Nanobody design against a Hahella protein required for attachment to host cells

This site asked one binder to satisfy two kinds of chemistry. Part of it was a helical surface bearing arginines and a histidine, whose polar groups are costly to bury without partners. Beside it ran a stretch of loop and strand with small nonpolar residues, acidic side chains and accessible backbone. The target was a Hahella protein annotated as required for attachment to host cells, possibly a single domain of it. Every structure here, and every gain or loss, was a computational estimate and not a measurement.

Target sequence: MTTWVLAADTTHARLFSCDTPKGALQELETLTHPINRLMEQKIVSDRNGGMMNGSGNHSYGEADRKKHEEVERFAKRVNERLNEGLNKKQYDKLYILSEPTFLGVLRRQMNSNVRHCVAAEVDKNLTVHPVKDIRGHLPDYL

Starting nanobody: QVQLVESGGGLVQVGGSLRLSCVVSGSTLIYPLMGWYRQAPGKRREMVADIILGEPPKYAGSVKGRFTISRDNAKKTSYLQMNNVKPEDTGVYYCRLGLGVDYWGQGTQVTVSS

Predicted structure:
């Protein structure tokens, strides 16, 4: 039985494995999100069309929508990686620790097979924490 | 330690309604599956409804259209709304956390009378 652990937020996803129920986590890989700044600048520059004056709310709303789209795109990449690992039988149990907004996006996009492997979730952003601290937020017996 | 506490059971007349609640205590984790099972006298425990975060609720055929499961993650609570109850709905109702864990409540009795 191999357990995977995902620690994620909107910009980084750290993936770990654990081969024994009480064992330490072994880091497998880190996925990173594409550059959000360029997409936000493109969105602002593309809002030409006669609604320039007084459109500050529109400009912020457009940037928020494009930022949300990038979060959706990153969550899709993360979910595809989890699905790939499951298809290759690399884990049979999954724990997810994630920034709360990103956790909701991951959950919404997750396919049924991966979803049914999720034993529990922690709605905290621990992506920059040491591996031992991440392990400490999980049950003693995985 | 994780504890599941059911409430809301009791006596209800045929065609009536009840709402069952299940509160999870003793854990800070979010459990993706919350479910309700029931056991009538002399029968096996059977699934009534479950809800997995990210999926639509699922129901046993015998209760579909009459019962509704929901959950409140902030309160760590699941609910089973039982409408238009029938005599065959009589039994002990248990809430459950699933998917890699096996936690059950002690159960709450539902008795449907004519």
């Amino acid at each position: 039985m191999t357990t995977w652990v995902l620690a994620a937020d909107t910009t980084h996803a750290r993936l770990f494995s654990c081969d024994t129920p009480k064992g330490a986590l072994q880091e497998l890989e880190t996925l990173t999100h594409p550059i959000n700044r360029l997409m936000e600048q493109k969105i602002v520059s593309d809002r030409n069309g006669g609604m320039m004056n007084g459109s500050g709310n529109h400009s912020y709303g457009e940037a928020d929508r494009k930022k949300h789209e990038e979060v959706e795109r990153f969550a899709k990449r993360v979910n595809e990686r989890l699905n790939e690992g499951l298809n290759k039988k690399q884990y049979d149990k999954l724990y997810i620790l994630s920034e709360p907004t990103f956790l909701g996006v991951l959950r919404r996009q997750m396919n049924s097979n991966v979803r049914h492997c999720v034993a529990a979730e922690v709605d905290k952003n621990l992506t920059v924490h040491p591996v031992k601290d991440i392990r400490g937020h999980l049950p003693d017996y995985l | 330690q994780v504890q599941l506490v059911e409430s809301g059971g009791g006596l209800v007349q045929v065609g009536g309604s009840l709402r069952l609640s299940c509160v999870v205590s003793g854990s800070t984790l979010i459990y993706p599956l919350m479910g309700w099972y029931r056991q009538a006298p002399g029968k096996r425990r059977e699934m009534v409804a479950d809800i997995i975060l990210g999926e639509p609720p699922k129901y046993a055929g015998s209760v579909k259209g009459r019962f509704t499961i929901s959950r409140d993650n902030a309160k760590k609570t699941s609910y089973l709304q039982m409408n238009n109850v029938k005599p065959e709905d009589t039994g002990v109702y248990y809430c459950r956390l699933g998917l890699g864990v096996d936690y059950w409540g002690q159960g709450t009795q539902v008795t449907v009378s004519s």

Residues are numbered sequentially along each chain, not by an antibody scheme. In the starting model, the nanobody's CDR1 lay along the target's loop and strand: L29 met target A120 and P139, I30 met E121 and D123, and P32 met V118. In CDR2, I52, L53 and E55 faced the helical surface around target R115, while L99 of CDR3 rested against target H116. This design served as the first lead.

Round 1. The changes I30→M in CDR1 and L99→F in CDR3 together gave a large predicted loss. Binder I30 had lain against target E121 and D123, sharing a backbone hydrogen bond with E121, and L99 had touched target H116. The variant could not be placed reliably on the target. A more flexible chain at 30 or a bulkier ring at 99 may have spoiled the fit, but the two could not be separated.

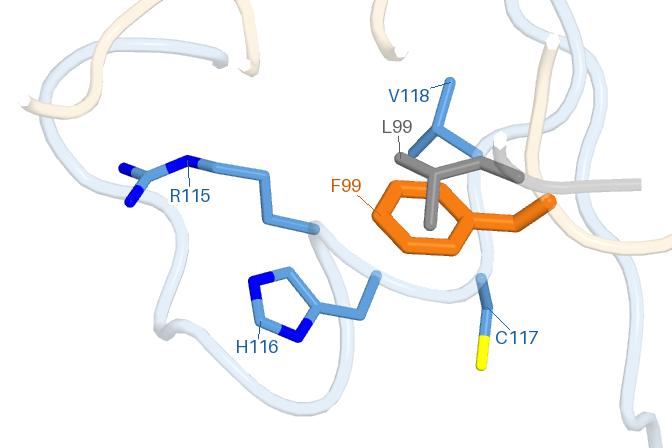
Binder L99→F near target R115, H116, C117 and V118, with the old side chain in gray, the new one in orange and target residues in blue. Dashes in these pictures mark polar contacts in a single prediction; the discussion ignores those that don't recur across predictions.

Round 2. Pairing I30→Y with E55→L in CDR2 was expected to hurt badly. Binder E55 had formed a salt bridge with target R115 and hydrogen bonds with S112 and H116, none of which a leucine side chain can make. Tyrosine also brought a large ring to the position facing target E121 and D123. No dependable model of the complex emerged, and either change could have contributed.

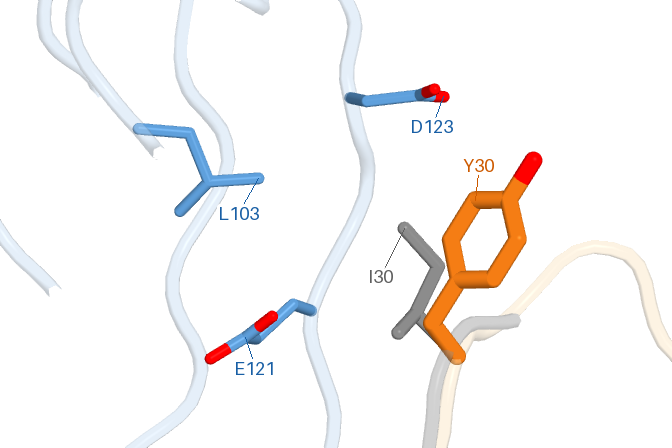
Binder I30→Y with target L103, E121 and D123.

Round 3. With E55→Y alone, predicted binding was greatly reduced. Tyrosine can still form hydrogen bonds, but it is larger than glutamate and has no negative charge to offer target R115. The binding orientation became uncertain, which suggested that polarity alone could not replace the carboxylate.

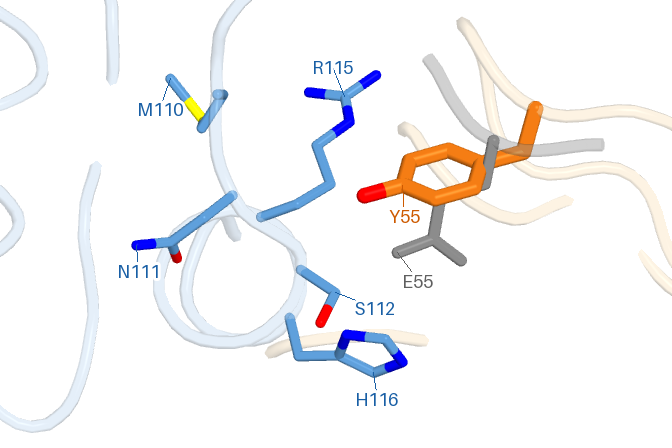
Binder E55→Y among target M110, N111, S112, R115 and H116.

Round 4. The CDR2 change I52→A was predicted to destabilize the complex severely. The isoleucine had covered parts of target R115 and H116, residues that offer flat faces and carbon surface despite their polarity. Alanine was probably too short to reach them, although the variant gave no trustworthy arrangement in which to check this.

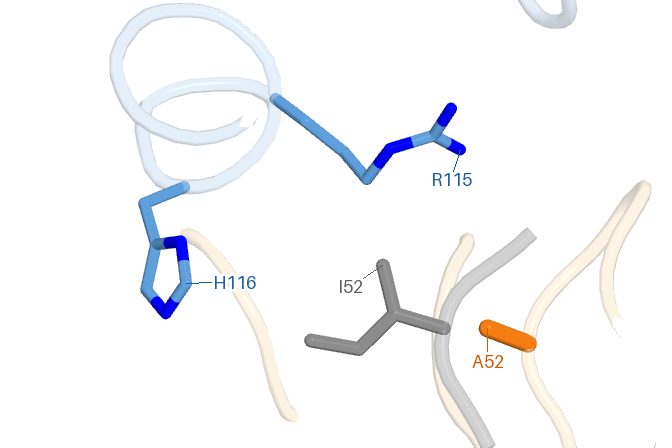
Binder I52→A beside target R115 and H116.

Round 5. When I52→Y was combined with K58→T, both in CDR2, the modelled interface deteriorated. Binder K58 had made no consistent contact with the target, so the residue facing target R115 and H116 was the more obvious suspect. Tyrosine's shape or hydroxyl may have suited that surface poorly. With no settled pose, however, an indirect effect of the threonine remained possible.

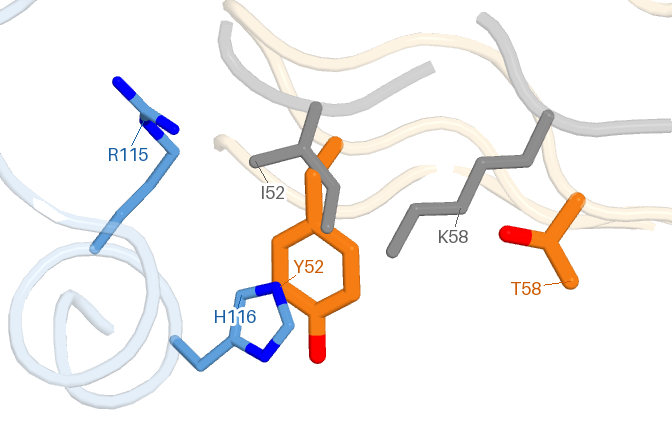
Binder I52→Y and K58→T, shown with target R115 and H116.

Round 6. L29→I in CDR1 brought a large predicted loss. The leucine had sat against target A120 and P139, and the variant had no reliable placement. Isoleucine has the same size and similar hydrophobicity but branches closer to the backbone. The result therefore pointed to a need for a particular shape, either at this small nonpolar patch or within the loop.

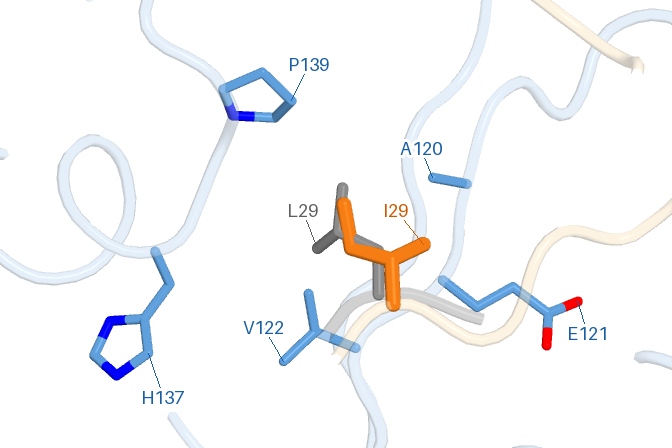
Binder L29→I, laid onto the earlier design's pose, with target A120, E121, V122, H137 and P139.

Round 7. L99→G in CDR3 improved predicted binding. Where leucine had pressed against target H116, glycine only grazed it, so added contact at this position was not the explanation. Removing the side chain may have relieved crowding or let the loop settle differently. The G99 variant became the current lead.

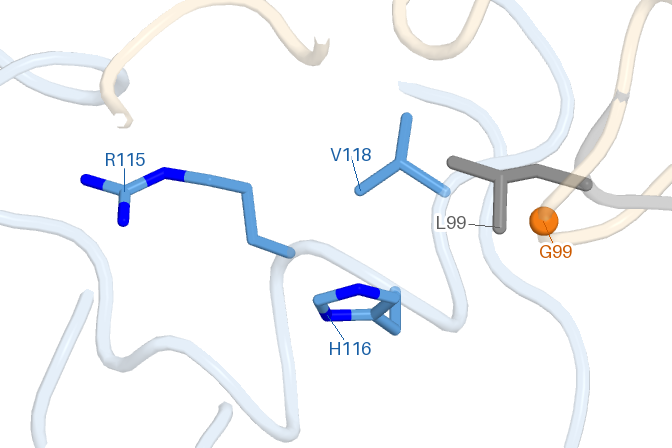
Binder L99→G near target R115, H116 and V118.

Round 8. Y103→F in CDR3 was expected to help. This change removed only a hydroxyl, and neither residue touched the target consistently. The contacts did not explain the gain, though an effect on the nanobody's own loop was conceivable. F103 joined G99 in the current lead.

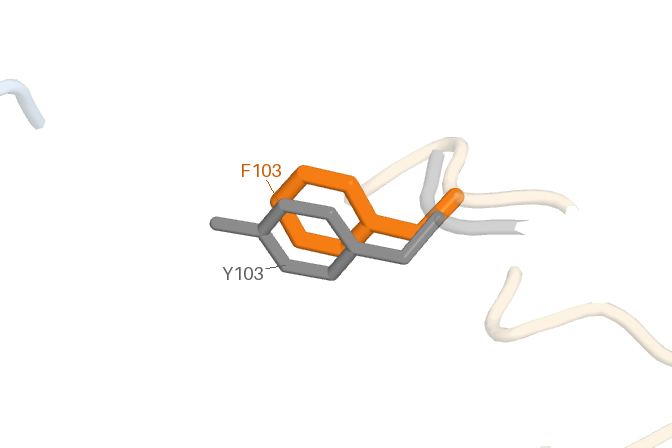
Binder Y103→F, with no target residue close enough to be drawn.

Round 9. E55→Y, now made on the lead carrying G99 and F103, produced a large predicted loss. Here the new contacts could be read: tyrosine stayed against target R115 and hydrogen bonded to the backbone of R107, R108 and M110. It gave up the glutamate's salt bridge with R115 and hydrogen bond with S112. The new bonds apparently did not compensate, which together with round 3 argued for a negative charge at this position.

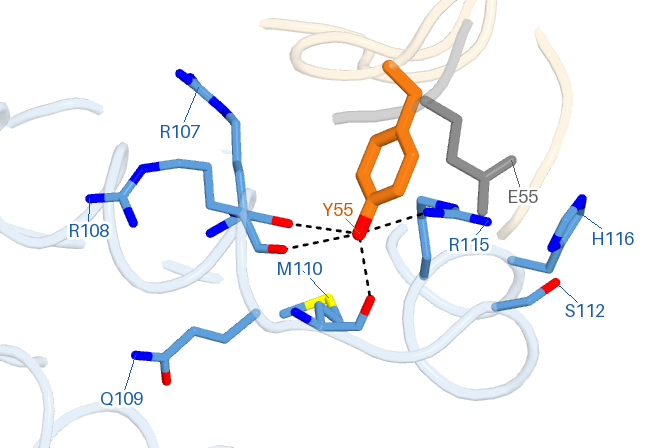
Binder E55→Y with target R107, R108, Q109, M110, S112, R115 and H116.

Round 10. Making I52→W in CDR2 and G100→P in CDR3 together improved the modelled interface. In the current lead, I52 had reached only target R115, whereas tryptophan spanned both R115 and H116. Binder G100 had made backbone hydrogen bonds with target H116 and V118. Proline, which has no backbone NH, traded these for close contact with target K93, H116, C117, V118 and A119, and probably stiffened the loop. Nearby, binder P32 exchanged target E121 for A119, and binder E55 moved its hydrogen bond from target S112 to H116. This round could not divide the credit between the two changes, and both were carried forward.

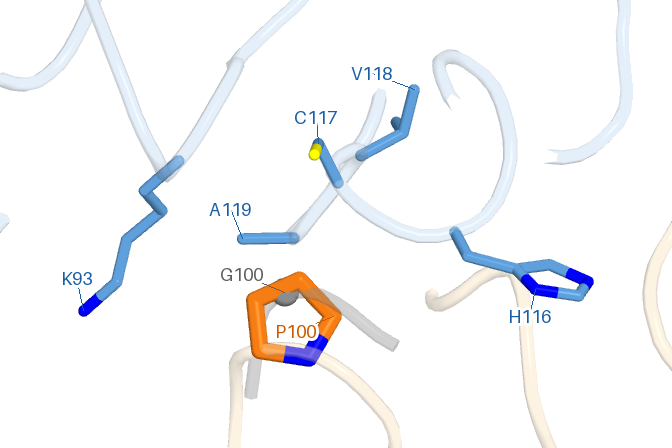
Binder G100→P with target K93, H116, C117, V118 and A119.

Round 11. Y31→R in CDR1 with W52→Y in CDR2 sharply reduced predicted binding. Binder Y31 had rested on target A120, and arginine brought a charge to that nonpolar contact. Tyrosine at 52 offered a smaller ring than tryptophan to target R115 and H116. The variant had no convincing docked arrangement. This was another loss involving Y52, but again it came with a second change.

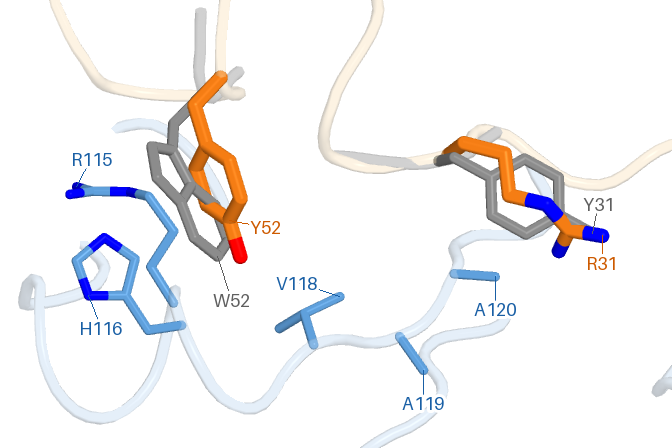
Binder W52→Y and Y31→R with target R115, H116, V118, A119 and A120.

Round 12. The pair L29→I and L53→R was predicted to destabilize the complex strongly, and left the pose unresolved. Binder L53, in CDR2, had leaned on target R107 and made a backbone hydrogen bond to R115, so an arginine there risked repulsion from both. Yet I29, facing target A120 and P139, had already caused a large predicted loss by itself in round 6. The cost of R53 therefore remained unknown.

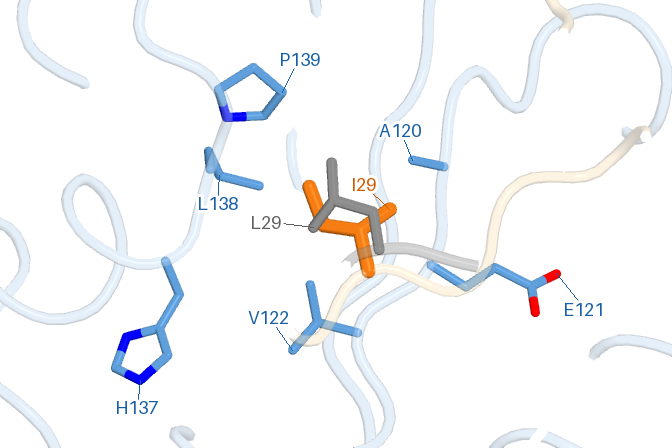
Binder L29→I with target A120, E121, V122, H137, L138 and P139.

Round 13. I30→Y on its own was expected to hurt. Tyrosine kept the backbone hydrogen bond with target E121 and the contacts with E121 and D123, and binder E55 even gained contact with target H116. These contacts gave no clear reason for the loss. The compact, branched isoleucine may simply have supported the backbone pairing better.

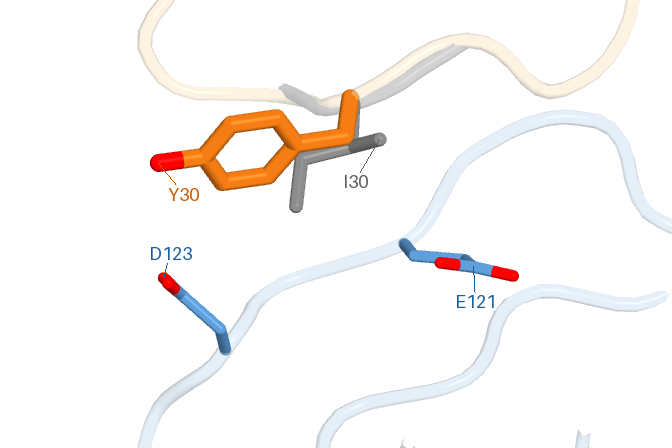
Binder I30→Y beside target E121 and D123.

Round 14. With L29→G and P32→L, both in CDR1, the modelled interface deteriorated markedly. Glycine lost the leucine's hold on target A120 and P139 and only brushed E121 and V122. Binder P32 had touched target V118 and A119; its replacement met V118, A120 and E121 and formed a backbone hydrogen bond with A119. The nanobody shifted, pulling I30 off target E121 and D123 and W52 off target R115. Losing the leucine anchor, the proline's rigidity or both could have caused this slip.

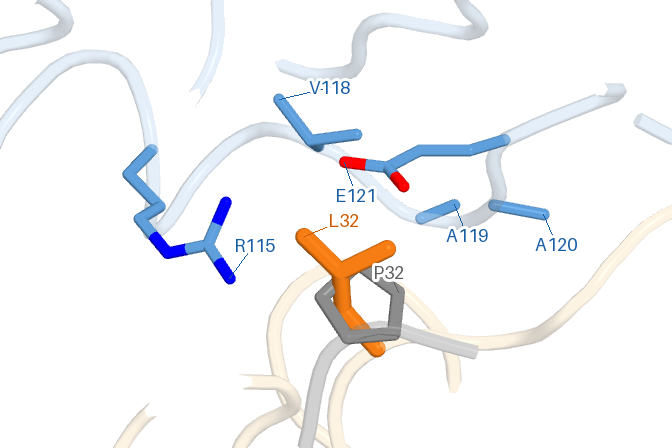
Binder P32→L with target R115, V118, A119, A120 and E121.

Round 15. Reverting P100→G while keeping W52 gave a large predicted loss. Proline had fitted against target K93 and the run from H116 to A119, whereas glycine made only marginal contact with K93, V118 and A119. This isolated the proline as important in the current lead, probably for both its contact surface and its rigidity. It also left any separate benefit of W52 unestablished.

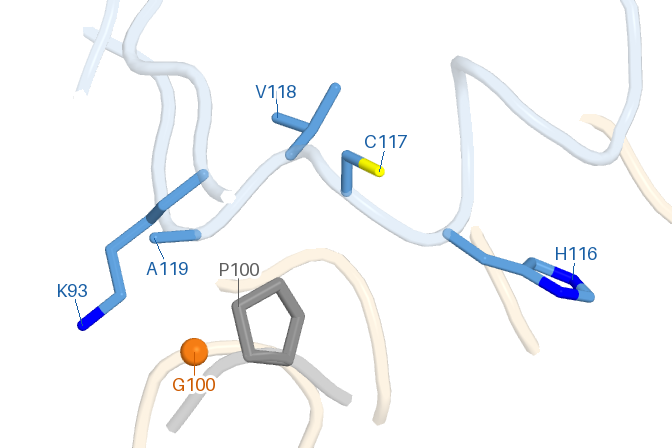
Binder P100→G with target K93, H116, C117, V118 and A119.

The best design overall was the lead from round 10, carrying I52→W, L99→G, G100→P and Y103→F. Its predicted binding was far better than that of the starting nanobody, and its interface was modelled with confidence.

Final nanobody: QVQLVESGGGLVQVGGSLRLSCVVSGSTLIYPLMGWYRQAPGKRREMVADIWLGEPPKYAGSVKGRFTISRDNAKKTSYLQMNNVKPEDTGVYYCRLGGPVDFWGQGTQVTVSS

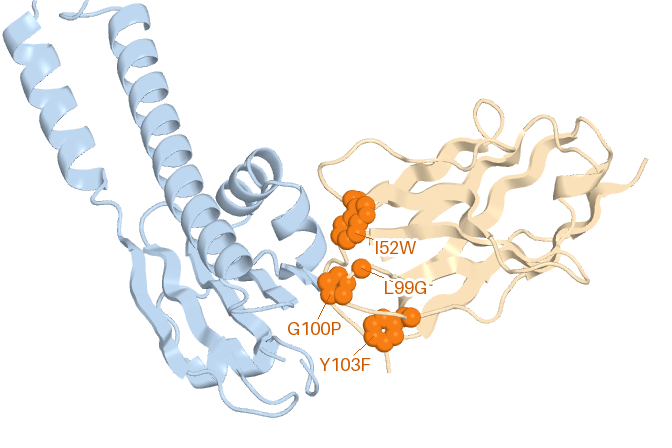
The whole final complex, with the target in pale blue, the binder in pale orange and the side chains that differ from the start as orange spheres.

On the target's helical surface, the predictions favored a binder that engaged R115 in several ways. Binder E55 supplied a negative charge, and L53 added a backbone hydrogen bond while lying against target R107. Position 52 needed a substantial nonpolar side chain over target R115 and H116: isoleucine served, as did tryptophan alongside P100. Alanine at 52 and tyrosine at 55 were clearly disfavored.

Along the target's loop and strand, the predictions favored closely fitting shapes. These were leucine at binder position 29 against target A120 and P139, isoleucine at 30 with its backbone paired to target E121, and proline at 100 against target K93 and H116 to A119. Binder Y31, P32 and V101 completed the cover over target V118 to A120, though none was tested alone. Glycine at 99 and phenylalanine at 103 were preferred for reasons the contacts did not reveal. The changes to avoid here were isoleucine at 29, tyrosine at 30 and, with W52 present, glycine at 100. Neither a similar side chain nor a new hydrogen bond was enough to ensure that predicted binding held up.